Researcher: The target is a DUF4248 domain-containing protein from Bacteroides stercorirosoris, and the binder is a 124-residue nanobody.

Target sequence: MLFHPFSMKKSELALLYFPESTPAVGTNRLMRWVHSCPPLMEELEAAGYHRSQKLLMSRQVSLIIRHLGDP

Starting nanobody: QVQLQESGGGLEQAGDSLRLSCAASGLTVSTYGFGWFRQAPGKEREFVAYIARIFGLTYYTNSVKGRFTISRDNAKNTVYLQMNSLKPEDTAVYYCARKSKKILVSDAEGYDYWGQGTQVTVSS

Predicted complex (target, then binder):
Amino acid sequence: MLFHPFSMKKSELALLYFPESTPAVGTNRLMRWVHSCPPLMEELEAAGYHRSQKLLMSRQVSLIIRHLGDP
Amino acid sequence: QVQLQESGGGLEQAGDSLRLSCAASGLTVSTYGFGWFRQAPGKEREFVAYIARIFGLTYYTNSVKGRFTISRDNAKNTVYLQMNSLKPEDTAVYYCARKSKKILVSDAEGYDYWGQGTQVTVSS
Repeated sequence: MLFHPFSMKKSELALLYFPESTPAVGTNRLMRWVHSCPPLMEELEAAGYHRSQKLLMSRQVSLIIRHLGDP
Repeated sequence: QVQLQESGGGLEQAGDSLRLSCAASGLTVSTYGFGWFRQAPGKEREFVAYIARIFGLTYYTNSVKGRFTISRDNAKNTVYLQMNSLKPEDTAVYYCARKSKKILVSDAEGYDYWGQGTQVTVSS
């Protein structure tokens, strides 16, 4: 799997999905959605994801978009 | 008026290849994500493949991974489903659809415009 060129903060990705929210509220909403999807969590964890991360690597961003769709 | 029109379906033998086309009018395919779904006789419609608006990211149901490829041609305003190594269990009406809601790509309720479908029949 090729790494995607855009790594970004969880808050940055969250604002793409939920542009009406604050960074904190949007991040909580996105991560709640992500954590409620077991197949996505399995792939994220296999790609080195940890819940304490602030920065998502490009592969992790790609996995989220593949399962949840475009922001 | 948004319209999606599938084409390219037909009768194939197991192991053959077939490419489906989904021509769009009233919208620009580069600005949306798209999905392919299929429905076999007596079964519920099921998710096949998704292509994201950004970076061409793709996602597939497990039964078609490695055999099917979803793609997009912005110049022709068309989404494609390349189906290789066809199996009898791939027999279905195939639908393309535009993603609209921010829910799972496999959830048909997330799509607001649907094509009329194209029949693919695969004999053994």

What is the site like?

Modeller: It combines helical surfaces with loops, including both ends of the target chain. All structures and outcomes here are computed rather than measured, with each effect resting on how a predicted interface is rated. Each round mutates the best nanobody so far, called the template.

Researcher: Can a variant with glycine in place of Ile103, in CDR3, be expected to out-bind the starting template?

Modeller: No, it roughly ties in the prediction. Neither design settles into a reliable pose, so there are no contacts to interpret. The template stays.

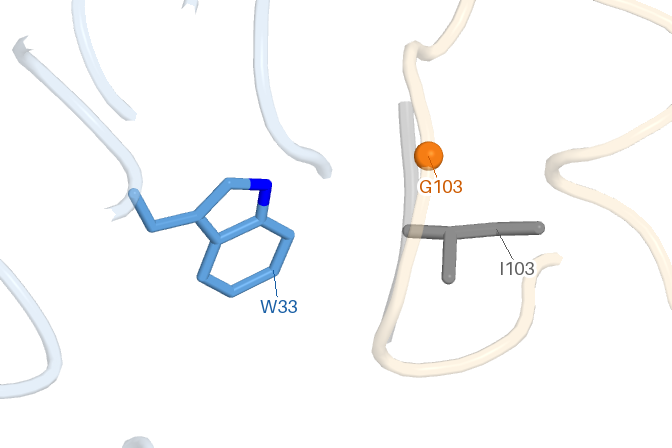
Glycine in place of Ile103 near target Trp33, with the old side chain gray, the new residue orange and the target's residues blue. Here and below, any dashes link polar atoms that lie close in one sampled model; the description keeps to bonds found in a majority of the models.

Researcher: Could you tell me whether isoleucine in place of Lys102, together with glycine in place of Ile103, improves predicted affinity?

Modeller: Yes, predicted affinity improves, and this becomes the template. A credible pose appears, with Ile102 against the target's Tyr17, Phe18, Trp33 and Leu68, and Gly103 hydrogen bonding backbone to backbone with that leucine. Since glycine alone makes little difference, the likely gain is a hydrophobic side chain replacing a charge at this nonpolar patch. Whether it also needs the glycine is unresolved.

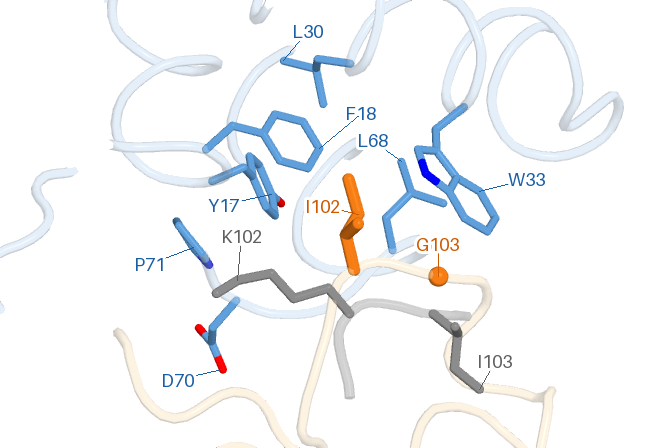
Isoleucine in place of Lys102 and glycine in place of Ile103, with target Tyr17, Phe18, Trp33 and Leu68.

Researcher: Is phenylalanine in place of Leu57, in CDR2, with valine in place of Ile102, a predicted gain in affinity?

Modeller: No, the pair reduces predicted affinity. The template's Leu57 rests on target Ser62, Ile65 and Arg66, but the variant has no dependable pose. Phenylalanine may crowd that helix, or valine may underfill the aromatic patch.

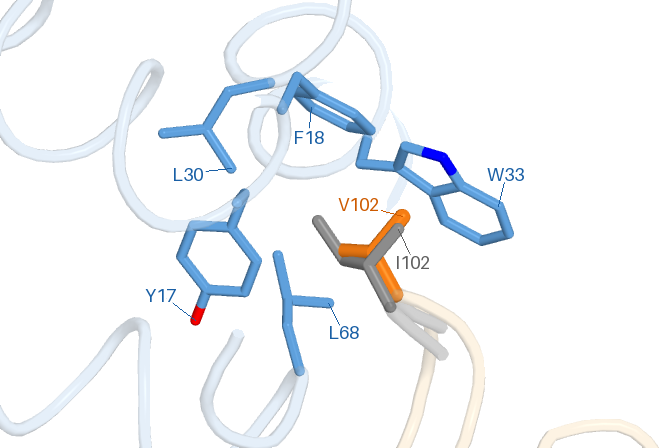
Valine in place of Ile102, with target Tyr17, Phe18, Leu30, Trp33 and Leu68.

Researcher: Can glycine in place of Arg53 and tyrosine in place of Ile54, both in CDR2, beat the template?

Modeller: No, predicted binding is about level, so the template stays. Position 53 keeps its backbone hydrogen bond to target Asp70, but loses its packing there and its bond to Pro71's backbone. Position 54 trades target Phe3 for Pro71 and adds a backbone bond to Asp70, while the binder's Tyr50 loses its bond to Asp70's side chain. Gains and losses may cancel.

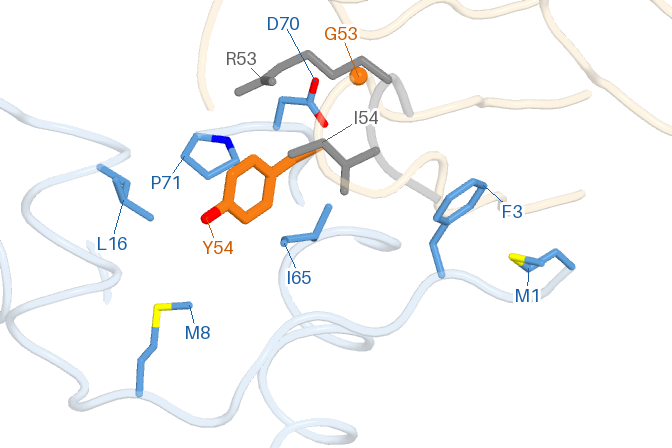
Tyrosine in place of Ile54 and glycine in place of Arg53, with target Phe3, Asp70 and Pro71.

Researcher: Does threonine in place of Ile102 improve modelled affinity?

Modeller: No, modelled affinity drops, and the pose becomes uncertain. Threonine branches like isoleucine but is smaller and carries a hydroxyl, which probably suits the target's aromatic rings and Leu68 poorly.

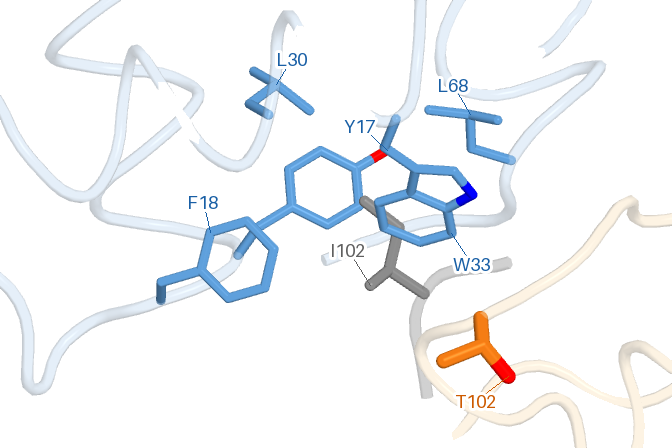
Threonine in place of Ile102, with target Tyr17, Phe18, Trp33 and Leu68.

Researcher: Are isoleucine in place of Leu57 and isoleucine in place of Leu104 a predicted gain?

Modeller: Yes, predicted affinity improves greatly, and both enter the template. Ile57 still lies on target Ser62, Ile65 and Arg66, and Ile104, in CDR3, still meets target Cys37. The binder's Tyr59 gains packing against target Arg66. Branching nearer the backbone may seat the loops better, but such similar contacts hardly explain the size of the gain, and neither mutation can take sole credit.

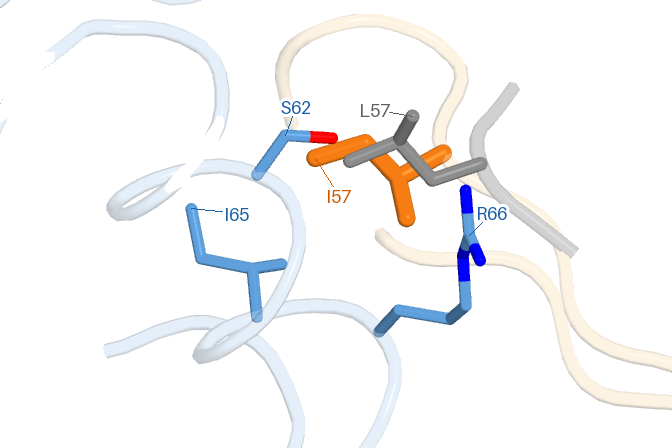
Isoleucine in place of Leu57, with target Ser62, Ile65 and Arg66.

Researcher: Can asparagine in place of Ile102 outdo this template?

Modeller: No, it falls far short in the prediction, and the binder cannot be placed reliably. An amide needs hydrogen bond partners, which the nonpolar patch around Ile102 probably cannot supply.

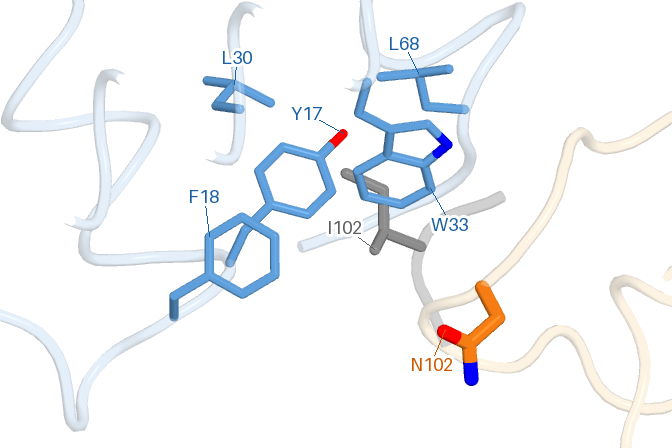
Asparagine in place of Ile102, with target Tyr17, Phe18, Trp33 and Leu68.

Researcher: Do aspartate in place of Tyr50 and asparagine in place of Ala52, both in CDR2, improve predicted affinity?

Modeller: No, predicted affinity drops sharply, with no trustworthy pose. In the template, Tyr50 lies against target Gly69 and hydrogen bonds to both backbone and side chain of Asp70, while Ala52 only grazes target Ile65 and Asp70. The new aspartate could repel that carboxylate, or asparagine could be too bulky.

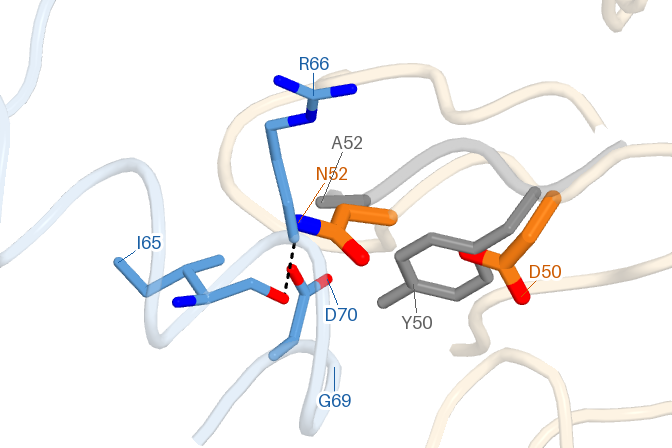
Aspartate in place of Tyr50 and asparagine in place of Ala52, with target Ile65, Gly69 and Asp70.

Researcher: Is leucine in place of Ile57, with leucine in place of Val105, a computed gain?

Modeller: No, the pair greatly reduces computed affinity and leaves the pose unresolved. The template's Val105, in CDR3, nestles against target His67 and Leu68 and pairs its backbone with His67's. A longer side chain may disturb that fit, but position 57 also reverses part of an earlier improvement, so the blame is unclear.

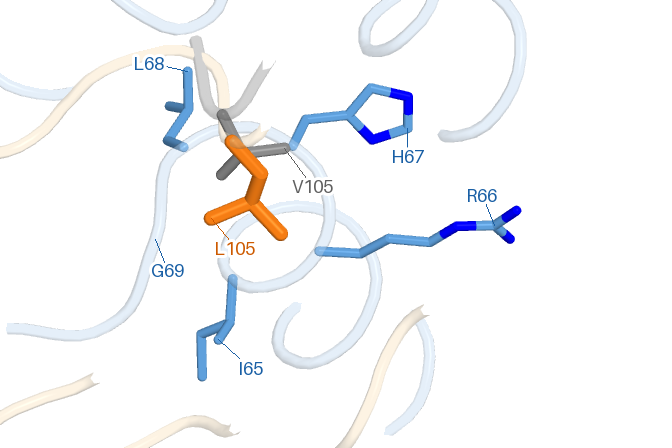
Leucine in place of Val105, with target Arg66, His67 and Leu68.

Researcher: Can lysine in place of Ile102, with tyrosine in place of Gly103, surpass the template?

Modeller: No, predicted binding falls far short, and no convincing pose remains. Lysine returns a charge to the position facing the aromatic patch, and tyrosine may obstruct the backbone's approach to target Leu68. Either could be responsible.

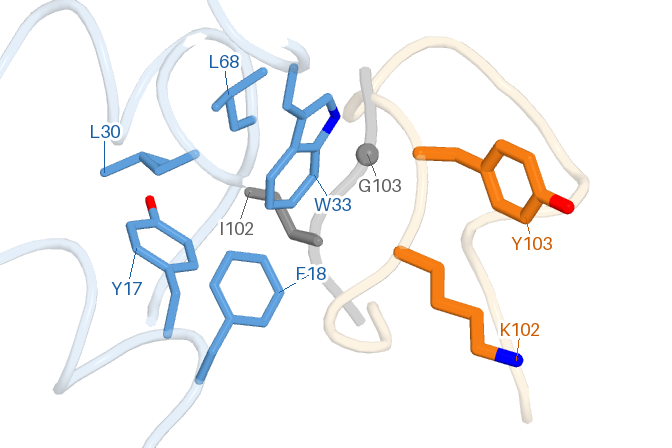
Lysine in place of Ile102 and tyrosine in place of Gly103, with target Tyr17, Phe18, Trp33 and Leu68.

Researcher: Could you tell me whether threonine in place of Val105 improves expected affinity?

Modeller: Yes, expected affinity improves, and Thr105 joins the template. It keeps valine's packing on target His67 and Leu68 and the backbone pairing with His67, while adding hydrogen bonds to the backbone of target Arg66 and His67. The benefit plausibly comes from offering a hydroxyl within nearly the same shape.

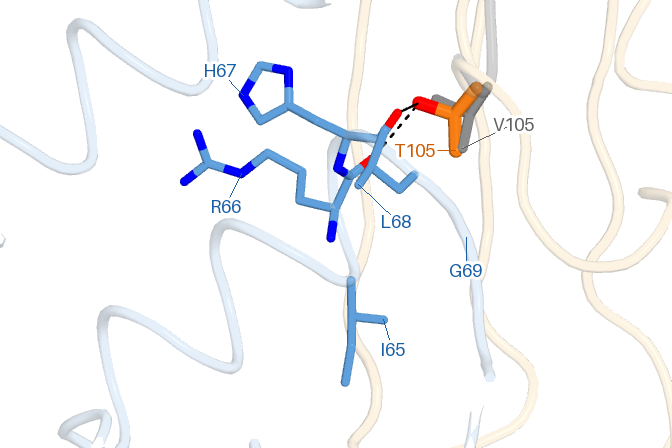
Threonine in place of Val105, with target Arg66, His67 and Leu68.

Researcher: Are lysine in place of Arg53 and serine in place of Asp107 a predicted gain?

Modeller: Yes, predicted affinity improves, and both are carried forward. Lys53 retains the backbone bond and packing with target Asp70 but lacks arginine's bond to target Pro71. Position 107, in CDR3, has no consistent contact before or after, and the binder's Tyr50 loses its packing on target Gly69. These contacts do not explain the improvement.

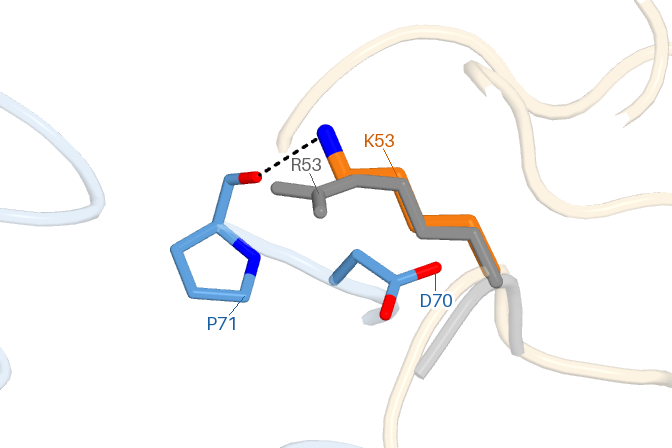
Lysine in place of Arg53, with target Asp70 and Pro71.

Researcher: Can serine in place of Gly33, in CDR1, with aspartate in place of Tyr59, in CDR2, beat the template?

Modeller: No, it falls far short in predicted binding. Ser33 hydrogen bonds to target Asp70, which glycine only brushes, but the binder's Tyr50 loses its bond to that side chain. Asp59 keeps tyrosine's contact with target Arg66 but loses His67. New contacts from binder Tyr50, Ile57 and Lys99 to target Gly69, Pro5 and Leu68, respectively, apparently cannot compensate.

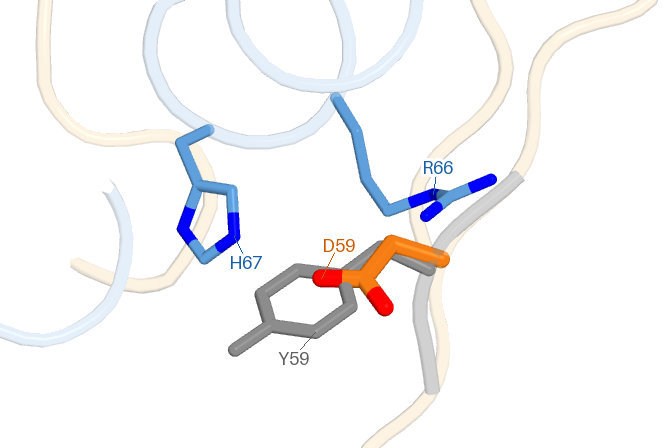
Aspartate in place of Tyr59, with target Arg66 and His67.

Researcher: Do leucine in place of Ile102 and arginine in place of Thr105 improve modelled affinity?

Modeller: No, modelled affinity drops steeply, and the pose is no longer reliable. Arginine may be too long for threonine's close fit against the target's backbone at Arg66 and His67. Leucine, though hydrophobic, may fit the aromatic patch less well. The two effects cannot be separated.

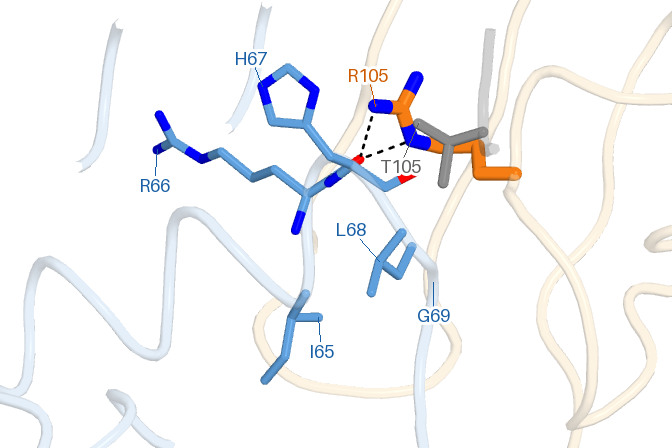
Arginine in place of Thr105, with target Arg66, His67 and Leu68.

Researcher: Is arginine in place of Tyr50, with asparagine in place of Ile102, a predicted gain?

Modeller: No, the pair greatly reduces predicted affinity and gives no dependable pose. It replaces both a hydrogen bond partner of target Asp70 and the side chain filling the aromatic patch. Asn102 alone is very damaging in an earlier template, so this says little about arginine.

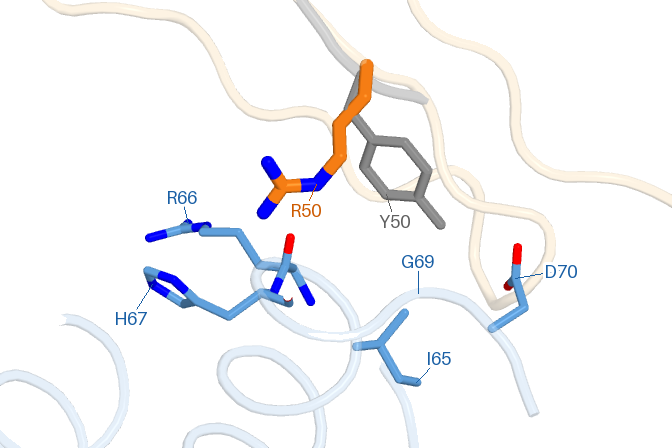
Arginine in place of Tyr50, laid onto the earlier design's pose, with target Ile65, Arg66, Gly69 and Asp70.

Researcher: Can aspartate in place of Gly33, with threonine in place of Ile104, outdo the template?

Modeller: No, the prediction puts it far behind. Asp33 touches target Asp70 and bonds to its backbone, but brings two negative charges together. Thr104 only skims target Trp33, Cys37, His67 and Leu68, whereas isoleucine packs against Cys37. Hydrogen bonds from binder Tyr50 to Asp70's side chain and from binder Thr58 to target Arg66 disappear, though binder Tyr50, Ala52 and Ile57 gain packing. Repulsion and lost hydrophobic contact are both plausible causes.

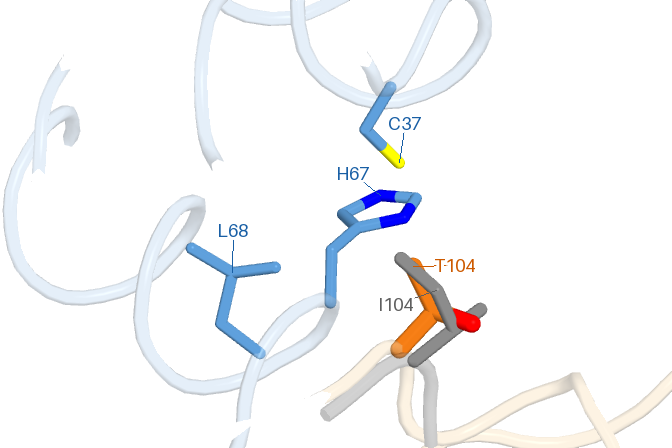
Threonine in place of Ile104, with target Cys37, His67 and Leu68.

Researcher: Does lysine in place of Tyr50 improve predicted affinity?

Modeller: No, predicted affinity drops sharply. Rather than forming a salt bridge with target Asp70, lysine bonds to the backbone of target Ile65 and Arg66. Tyrosine's bonds to Asp70 are gone, and binder Thr105 loses its packing on target Leu68. Those losses seem to outweigh new contacts from binder Ile54 to target Pro71 and from binder Lys99 to target Leu68 and Gly69.

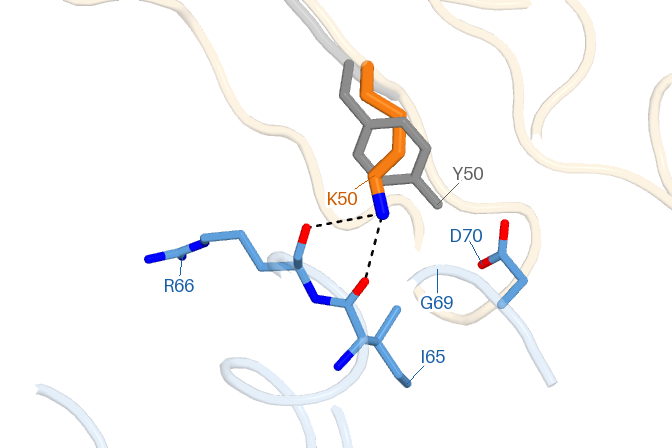
Lysine in place of Tyr50, with target Ile65, Arg66, Gly69 and Asp70.

Researcher: Is lysine in place of Tyr50 a computed gain when joined by phenylalanine in place of Ile54?

Modeller: No, computed affinity is far below the template's. Lys50 bonds to the backbone of target Ile65 instead of to Asp70, and Phe54 meets target Phe3 but gives up isoleucine's backbone bond to Asp70. Binder Thr105 again loses target Leu68. Although binder Lys99 reaches target Leu68 and Gly69, and binder Lys101 bonds to target Tyr17's backbone, nothing appears to make up for the tyrosine.

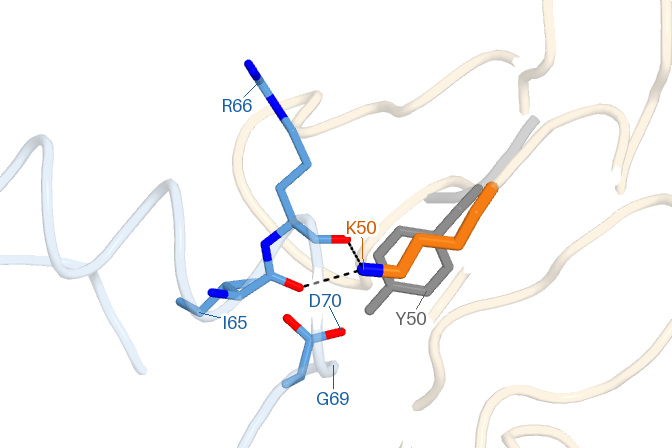
Lysine in place of Tyr50 in the double mutant, with target Ile65, Arg66, Gly69 and Asp70.

Researcher: Which design is best overall?

Modeller: The template carrying Lys53, Ile57, Ile102, Gly103, Ile104, Thr105 and Ser107. It is predicted to bind far better than the start, with a confidently modelled interface.

Its sequence: QVQLQESGGGLEQAGDSLRLSCAASGLTVSTYGFGWFRQAPGKEREFVAYIAKIFGITYYTNSVKGRFTISRDNAKNTVYLQMNSLKPEDTAVYYCARKSKIGITSSAEGYDYWGQGTQVTVSS

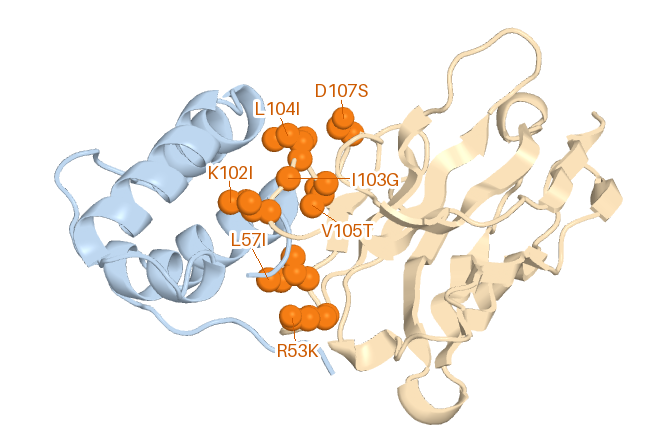
The whole final complex, with the target pale blue, the binder pale orange and side chains that differ from the start as orange spheres.

Researcher: What does this target want from a binder?

Modeller: In CDR3, the predictions favor isoleucine at 102 for the target's Tyr17, Phe18, Trp33 and Leu68, and threonine at 105 to hydrogen bond with the target's backbone at Arg66 and His67. Between them, Gly103 pairs with target Leu68's backbone and Ile104 covers target Cys37, though neither has a benefit shown in isolation.

In CDR2, they favor tyrosine at 50 facing target Asp70, which the backbones of binder Lys53 and Ile54 also hold. Hydrophobic and aromatic side chains supply the packing: Phe55 on target Phe3, His4, Pro5 and Ile65, Ile57 on target Ser62, Ile65 and Arg66, and Tyr59 on target Arg66 and His67. The binder's Thr58 adds a backbone bond to that arginine.

The predictions most clearly disfavor polar residues at 102 and lysine at 50. With less certainty, because the mutations come in pairs, they also argue against aspartate at 33, 50 or 59, threonine at 104, and larger side chains at 103 or 105.